Designing a minibinder against a Sphingobacteriaceae glycosyl transferase

The target was a family 2 glycosyl transferase from Sphingobacteriaceae, or possibly one domain of it. The site comprised a short helix and its neighboring loops and strands.

Target sequence: MNKQNPLISCICITRERPLFLQRTIACFMRQEYQNRELVISYPDNDLPTKNLLDHMEKIFANKFLRIERPVFETLGMARNKAIELAKGEFICIWDDDDFHNSHRLSHQYNVIKDGPFKASILANVLIYDAEGKETYYSCQRGWEGSLLCEKEILLKKKYLDSNKNEWNALLFFLSSGNVLYYITEMPHLYVYVYHSDNTMASSLFEHFLLQSIPIEENDNKSIQKSISLDQYLKTDL

Starting binder sequence: MTLKDIADSLTSSEERKIFLEEVKQAIKRYEKYKKNGDEDGLQNFANSFKYMFGGLSLDELVENMKEFVKEEEEEEEEEE

Nothing was measured in a laboratory; all structures and binding effects were computed. The helical binder had 80 residues, so every residue numbered above 80 below is the target's, and all others are the binder's. Each variant was made from the baseline, the best design up to that point.

The first variant changed leucine 3 to tyrosine and arginine 29 to histidine. Leu3 had rested on the target's Phe172, and Arg29 had hydrogen-bonded to the Ser176 backbone. When binding was modelled, the variant bound far less strongly than the baseline. Tyr3 still met Phe172, but Phe53 no longer did, and His29 only grazed Ser176. Crowding around Phe172 may have contributed, although the replacements were not separated.

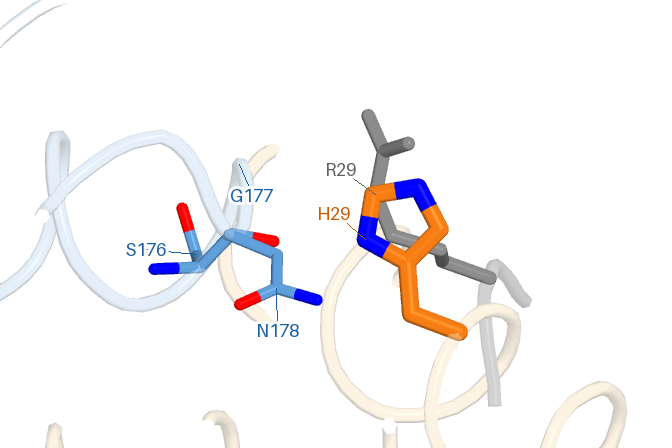
Arginine 29 to histidine near the target's Ser176 and Asn178, with the old side chain gray, the new one orange and target residues blue. The close-ups each come from a single predicted structure, whose polar contacts are dashed; a bond that most other predictions lack is treated as absent in the text.

Next came methionine 1 to phenylalanine, where Met1 had lain against Asn168. Placed in the baseline, this replacement shifted predicted binding unfavorably. Phe1 touched the same residue, so the contacts did not explain the loss.

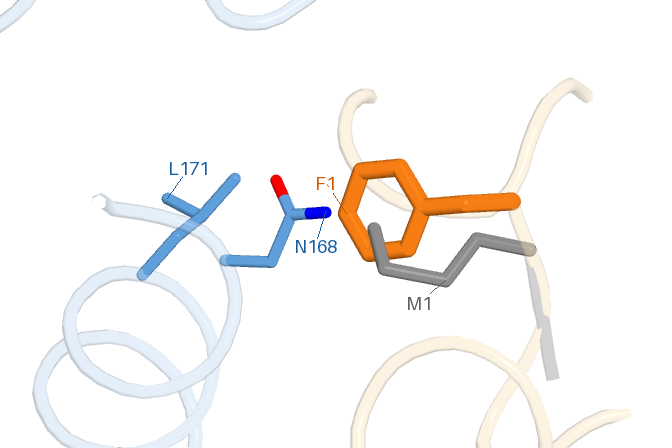
Methionine 1 to phenylalanine beside the target's Asn168 and Leu171.

Leucine 10 to isoleucine was paired with methionine 65 to proline. Leu10, in a loop, had touched Leu160, and Met65, in the fourth helix, Phe172. Versus the baseline, this was predicted to be much the weaker binder. Ile10 kept its partner, but Pro65 had no stable contact and Met52 shifted off Phe172. Proline, lacking a backbone hydrogen-bond donor, may have disturbed the helix.

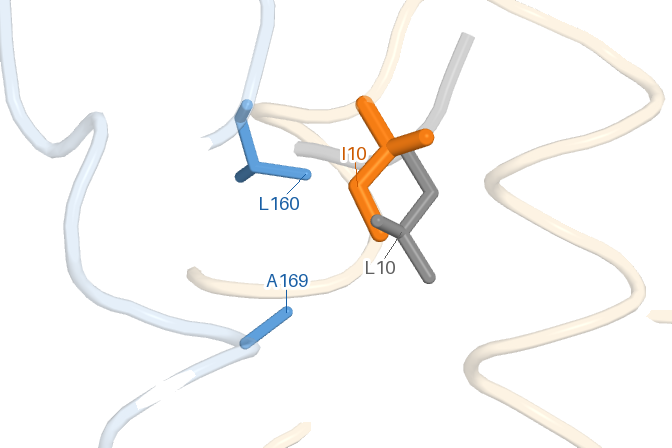
Leucine 10 to isoleucine near the target's Leu160 and Ala169.

Glutamate 22 to valine altered a second-helix residue that had formed a salt bridge with Lys157 and touched Phe173. Computed binding was far weaker than the baseline's. Val22 lay against Phe172 and Phe173, but the added nonpolar contact apparently could not replace the charge pair.

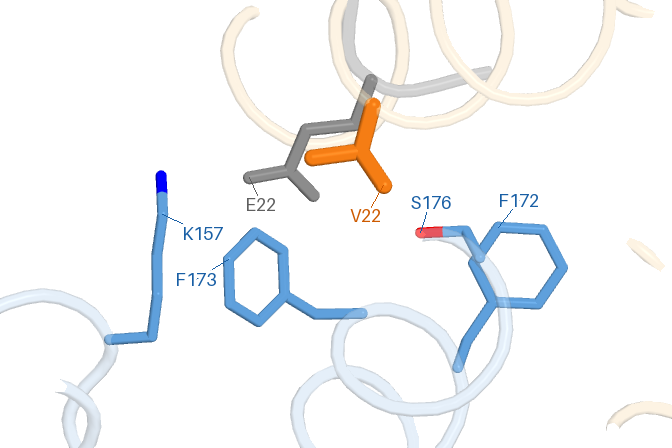
Glutamate 22 to valine among the target's Lys157, Phe172 and Phe173.

Another variant combined glutamate 22 to aspartate, arginine 29 to leucine and phenylalanine 45 to methionine. Glu22 had paired with Lys157, Arg29 had bonded to Ser176, and Phe45 had covered Ser176 and Asn178. Together, the replacements left predicted binding about where it was. Asp22 preserved the salt bridge, Leu29 lost the hydrogen bond, and Met45 bonded through its backbone to Asn178. The shorter acid seemed adequate, though gains and losses may have cancelled.

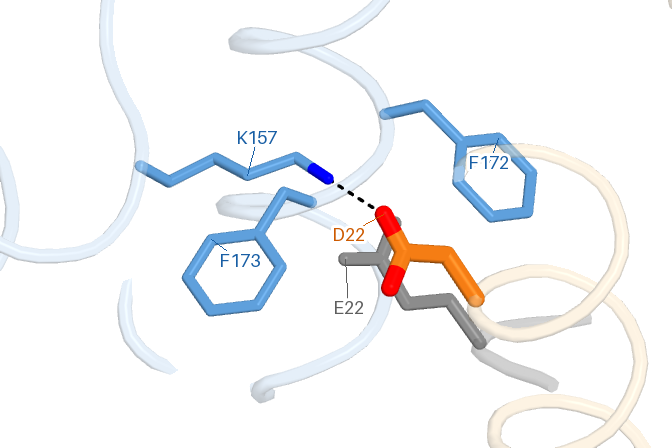
Glutamate 22 to aspartate among the target's Lys157, Phe172 and Phe173.

Phenylalanine 45 to asparagine exchanged the third-helix ring lying over Ser176 and Asn178 for a small amide. This variant was expected to be the stronger binder and became the baseline. Asn45 hydrogen-bonded to Asn178, while Ser48 gained contact with Asn178 and a bond to the Leu180 backbone. An amide, able to donate and accept hydrogen bonds, probably suited this polar patch better.

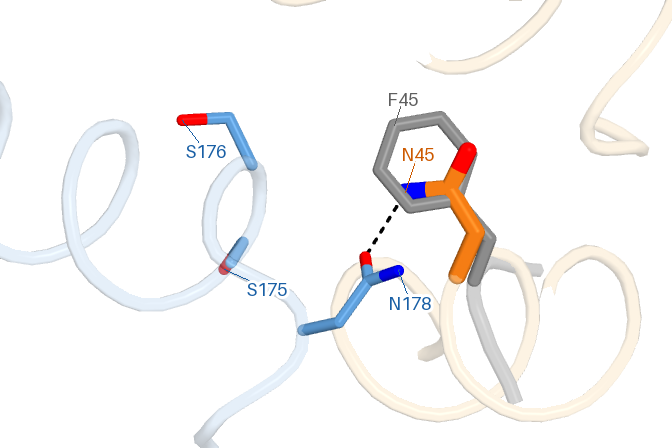
Phenylalanine 45 to asparagine beside the target's Ser175, Ser176 and Asn178.

Isoleucine 6 to lysine changed a first-helix residue seated on Asn168 and Ala169. In the model, the variant bound far less strongly than the baseline. Lys6 merely brushed Trp167 and Asn168, and Met1 lost contact with Asn168. Glu15 gained a bond to the Asp161 backbone but approached that residue's like charge. A long, charged side chain probably fitted poorly here.

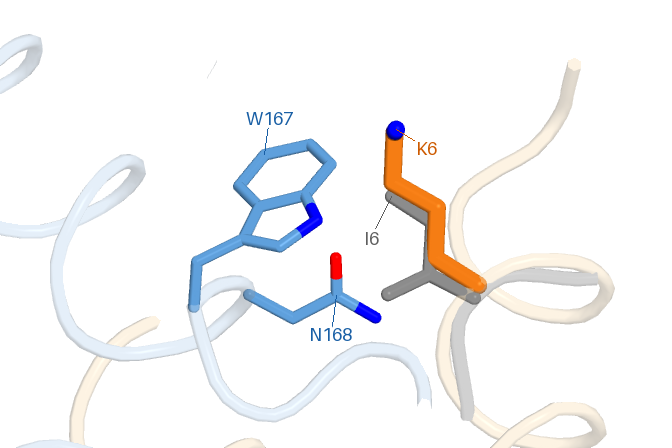
Isoleucine 6 to lysine near the target's Trp167 and Asn168, with the old binder superimposed on the new pose.

Isoleucine 6 to valine came with leucine 10 to alanine, trimming the residues that had met Asn168 and Ala169, and Leu160, respectively. The pair shifted predicted binding favorably, and both were carried forward. Val6 stayed on Asn168, Ala10 scarcely reached Leu160, and Glu22 gained contact with Phe172. Smaller side chains may have let the binder settle better, but neither replacement could be credited alone.

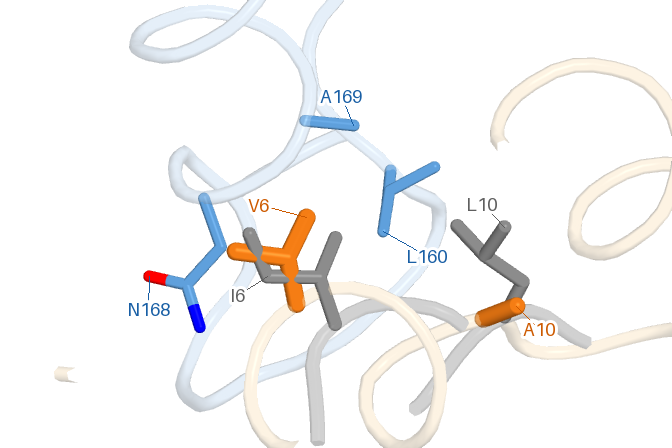
Isoleucine 6 to valine and leucine 10 to alanine near the target's Leu160, Asn168 and Ala169.

Asparagine 45 to proline accompanied methionine 52 to glutamate. Asn45 had bonded to Asn178, and Met52 had rested on Leu171 and Phe172. Against the baseline, this was predicted to be a far weaker binder. Pro45 lost the hydrogen bond, and Glu52 left Phe172 while bonding to Tyr182 and the Gly142 backbone. A proline within a helix and a charge beside nonpolar residues were both plausible costs.

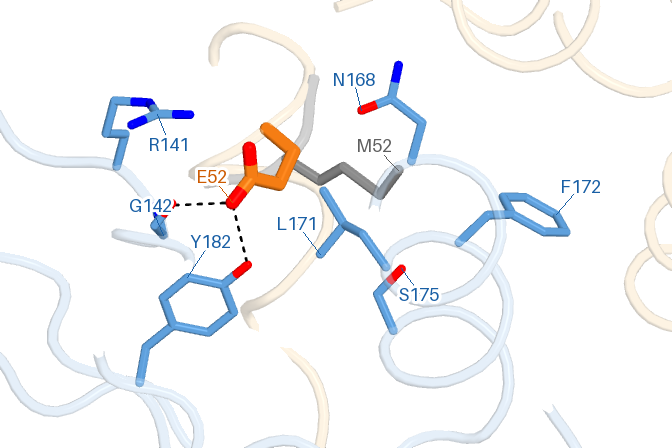
Methionine 52 to glutamate among the target's Gly142, Leu171, Phe172 and Tyr182.

Arginine 29 to asparagine changed only the residue bonded to the Ser176 backbone. The variant was computed to bind about as strongly as the baseline and was not kept. Asn29 hardly reached Ser176, suggesting that the bond mattered little and that Tyr3 had been the likelier problem in the first variant.

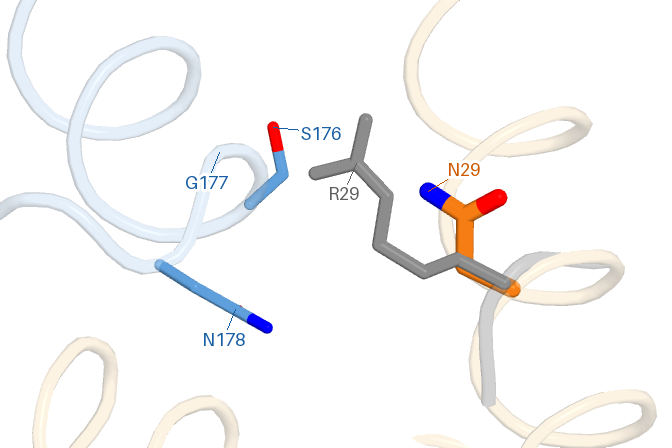
Arginine 29 to asparagine near the target's Ser176 and Asn178.

Leucine 3 to isoleucine, phenylalanine 19 to tyrosine and phenylalanine 53 to leucine all altered residues surrounding Phe172. In the baseline, they shifted predicted binding very unfavorably. The binder could not be placed reliably, leaving its new contacts unknown. Reshaping several walls of the pocket at once may have spoiled the fit.

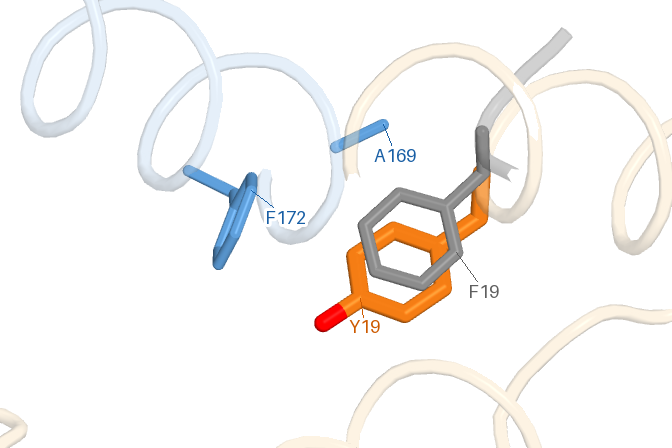
Phenylalanine 19 to tyrosine with the target's Ala169 and Phe172.

The next variant joined isoleucine 18 to serine, glutamate 22 to aspartate and glycine 41 to asparagine. Ile18 had skimmed Lys157, Glu22 had paired with that lysine and touched Phe172, and Gly41 had grazed Asn178. This was expected to be a stronger binder than the baseline, and all three replacements were kept. Ser18 hydrogen-bonded to Lys157, Asp22 retained both contacts, and Asn41 bonded to Asn178. Ser9 and Thr11 also gained hydrogen bonds, while Arg29, Tyr33 and Ser48 lost some. Better polar pairing probably helped, although no replacement was isolated.

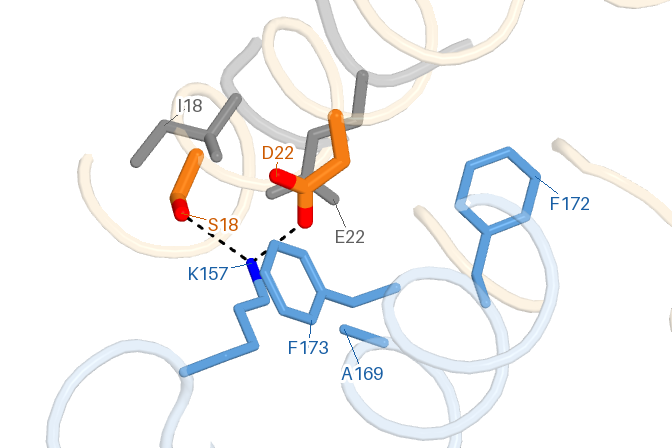
Glutamate 22 to aspartate and isoleucine 18 to serine near the target's Lys157 and Phe172.

Serine 9 to valine, asparagine 45 to threonine and methionine 52 to leucine followed. Ser9 had bonded to Asn168 and Asn45 to Ser176 and Asn178, while Met52 had touched Leu171 and Phe172. Modelled binding was weaker than the baseline's. Val9 traded its bond for contact with Leu160 and Asn165, Thr45 bonded only to Asn178, and Leu52 added Trp167. The extra packing perhaps failed to repay the lost hydrogen bonds.

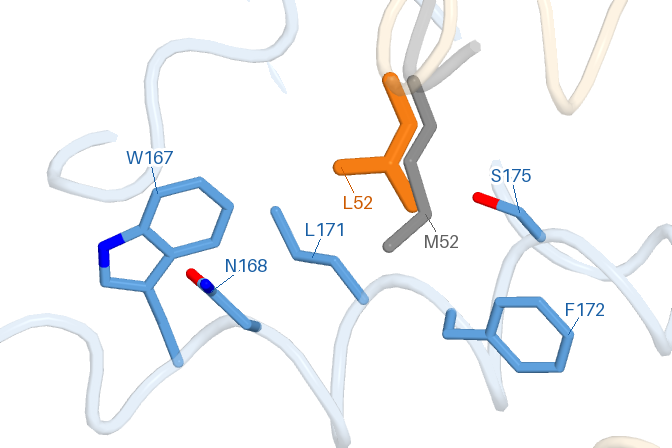
Methionine 52 to leucine beside the target's Trp167, Leu171 and Phe172.

Asparagine 44 to glutamine was tried with tyrosine 51 to lysine. Asn44 had touched Asn178, and Tyr51 had lain across Ala123, Gln140 and Tyr182. The pair left predicted binding essentially unchanged, and the baseline stood. Gln44 additionally reached Phe117, while Lys51 bonded to Gln140 and stayed on Tyr182, possibly compensating for the missing ring.

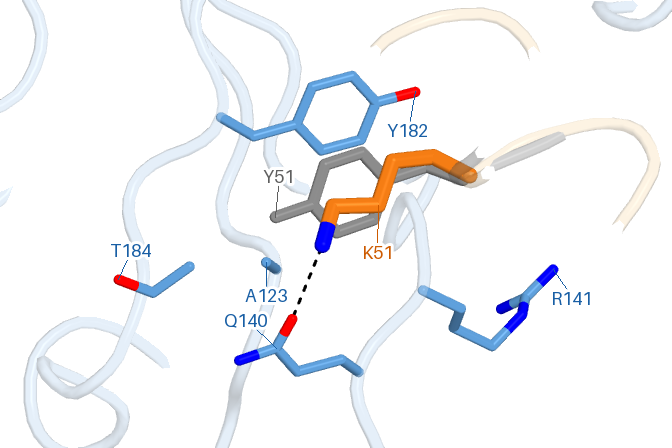
Tyrosine 51 to lysine among the target's Ala123, Gln140 and Tyr182.

Asparagine 41 to histidine replaced a hydrogen-bonding partner of Asn178. The variant was predicted to be about as good a binder as the baseline and was not adopted. His41 made only glancing contact, but Arg29, Tyr33 and Ser48 regained their bonds, suggesting that this patch accepted alternative polar arrangements.

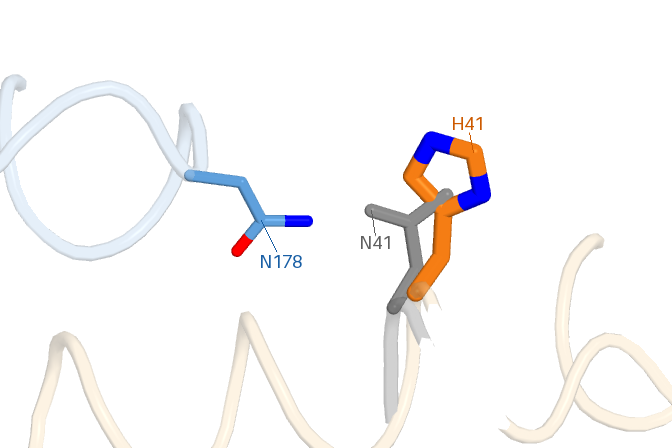
Asparagine 41 to histidine beside the target's Asn178.

Methionine 1 to tyrosine, phenylalanine 19 to tyrosine and asparagine 41 to aspartate changed partners of Asn168, Phe172 and Asn178, respectively. By computation, the variant bound less strongly than the baseline. Tyr1 had no lasting contact, Tyr19 remained on Phe172, and Asp41 kept only the backbone bond. As with Phe1, a ring at the chain's start may have been unhelpful, though the other replacements could have contributed.

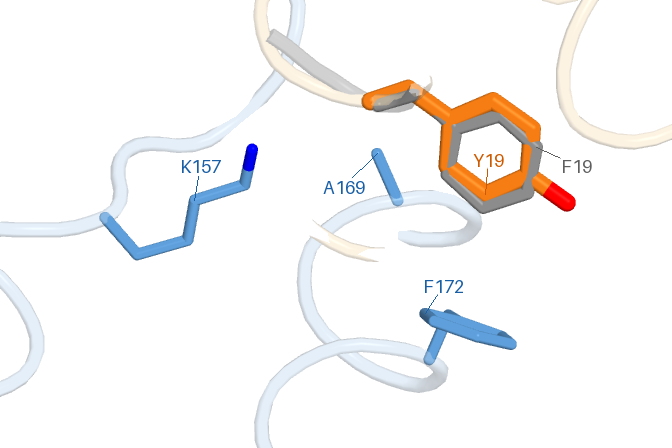
Phenylalanine 19 to tyrosine near the target's Lys157, Ala169 and Phe172.

Valine 6 to leucine was combined with glutamate 15 to arginine. Val6 had sat on Asn168 and Ala169, and Glu15 had touched Leu160 and bonded to the Asp161 backbone. Placed in the baseline, they sharply weakened predicted binding. Leu6 met Asn168 and Phe172, and Arg15 bonded to the backbones of Lys158 and Tyr159, while Ser9, Thr11 and Asn41 lost hydrogen bonds. Either larger side chain could have displaced its neighbors.

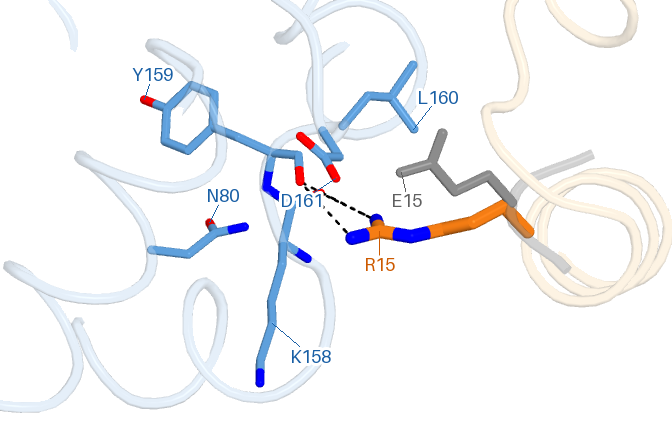
Glutamate 15 to arginine near the target's Lys158, Tyr159, Leu160 and Asp161.

The best design therefore carried isoleucine 6 to valine, leucine 10 to alanine, isoleucine 18 to serine, glutamate 22 to aspartate, glycine 41 to asparagine and phenylalanine 45 to asparagine. Its interface was modelled confidently, and its predicted binding far exceeded the starting design's.

Final binder sequence: MTLKDVADSATSSEERKSFLEDVKQAIKRYEKYKKNGDEDNLQNNANSFKYMFGGLSLDELVENMKEFVKEEEEEEEEEE

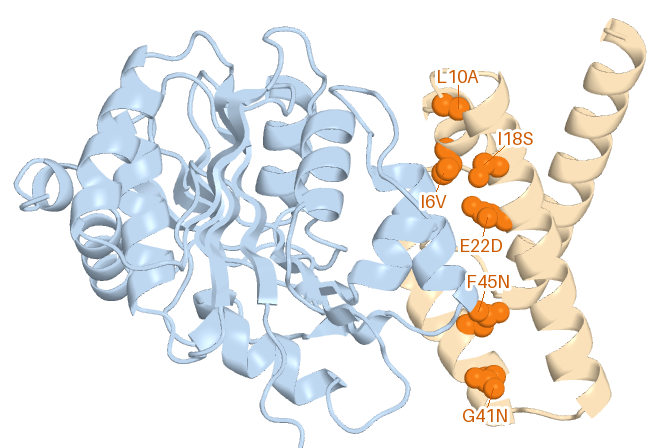
The final complex, with the target pale blue, the binder pale orange and side chains differing from the start as orange spheres.

Overall, the predictions favored a nonpolar pocket around the target's Phe172, built from the binder's Leu3, Phe19, Val23, Ala26, Phe49, Met52, Phe53 and Met65. Beside it, they favored an acid at position 22 facing Lys157 and an asparagine at 45 facing Asn178. Small side chains at 6 and 10 and a serine at 18 were supported only in combination, while positions 29 and 41, and 44 and 51 together, tolerated change. The predictions argued against removing the acid at 22, placing lysine at 6 or putting a ring at 1. Less directly, they also disfavored prolines in the helices and reshaping or adding charge to the pocket around Phe172.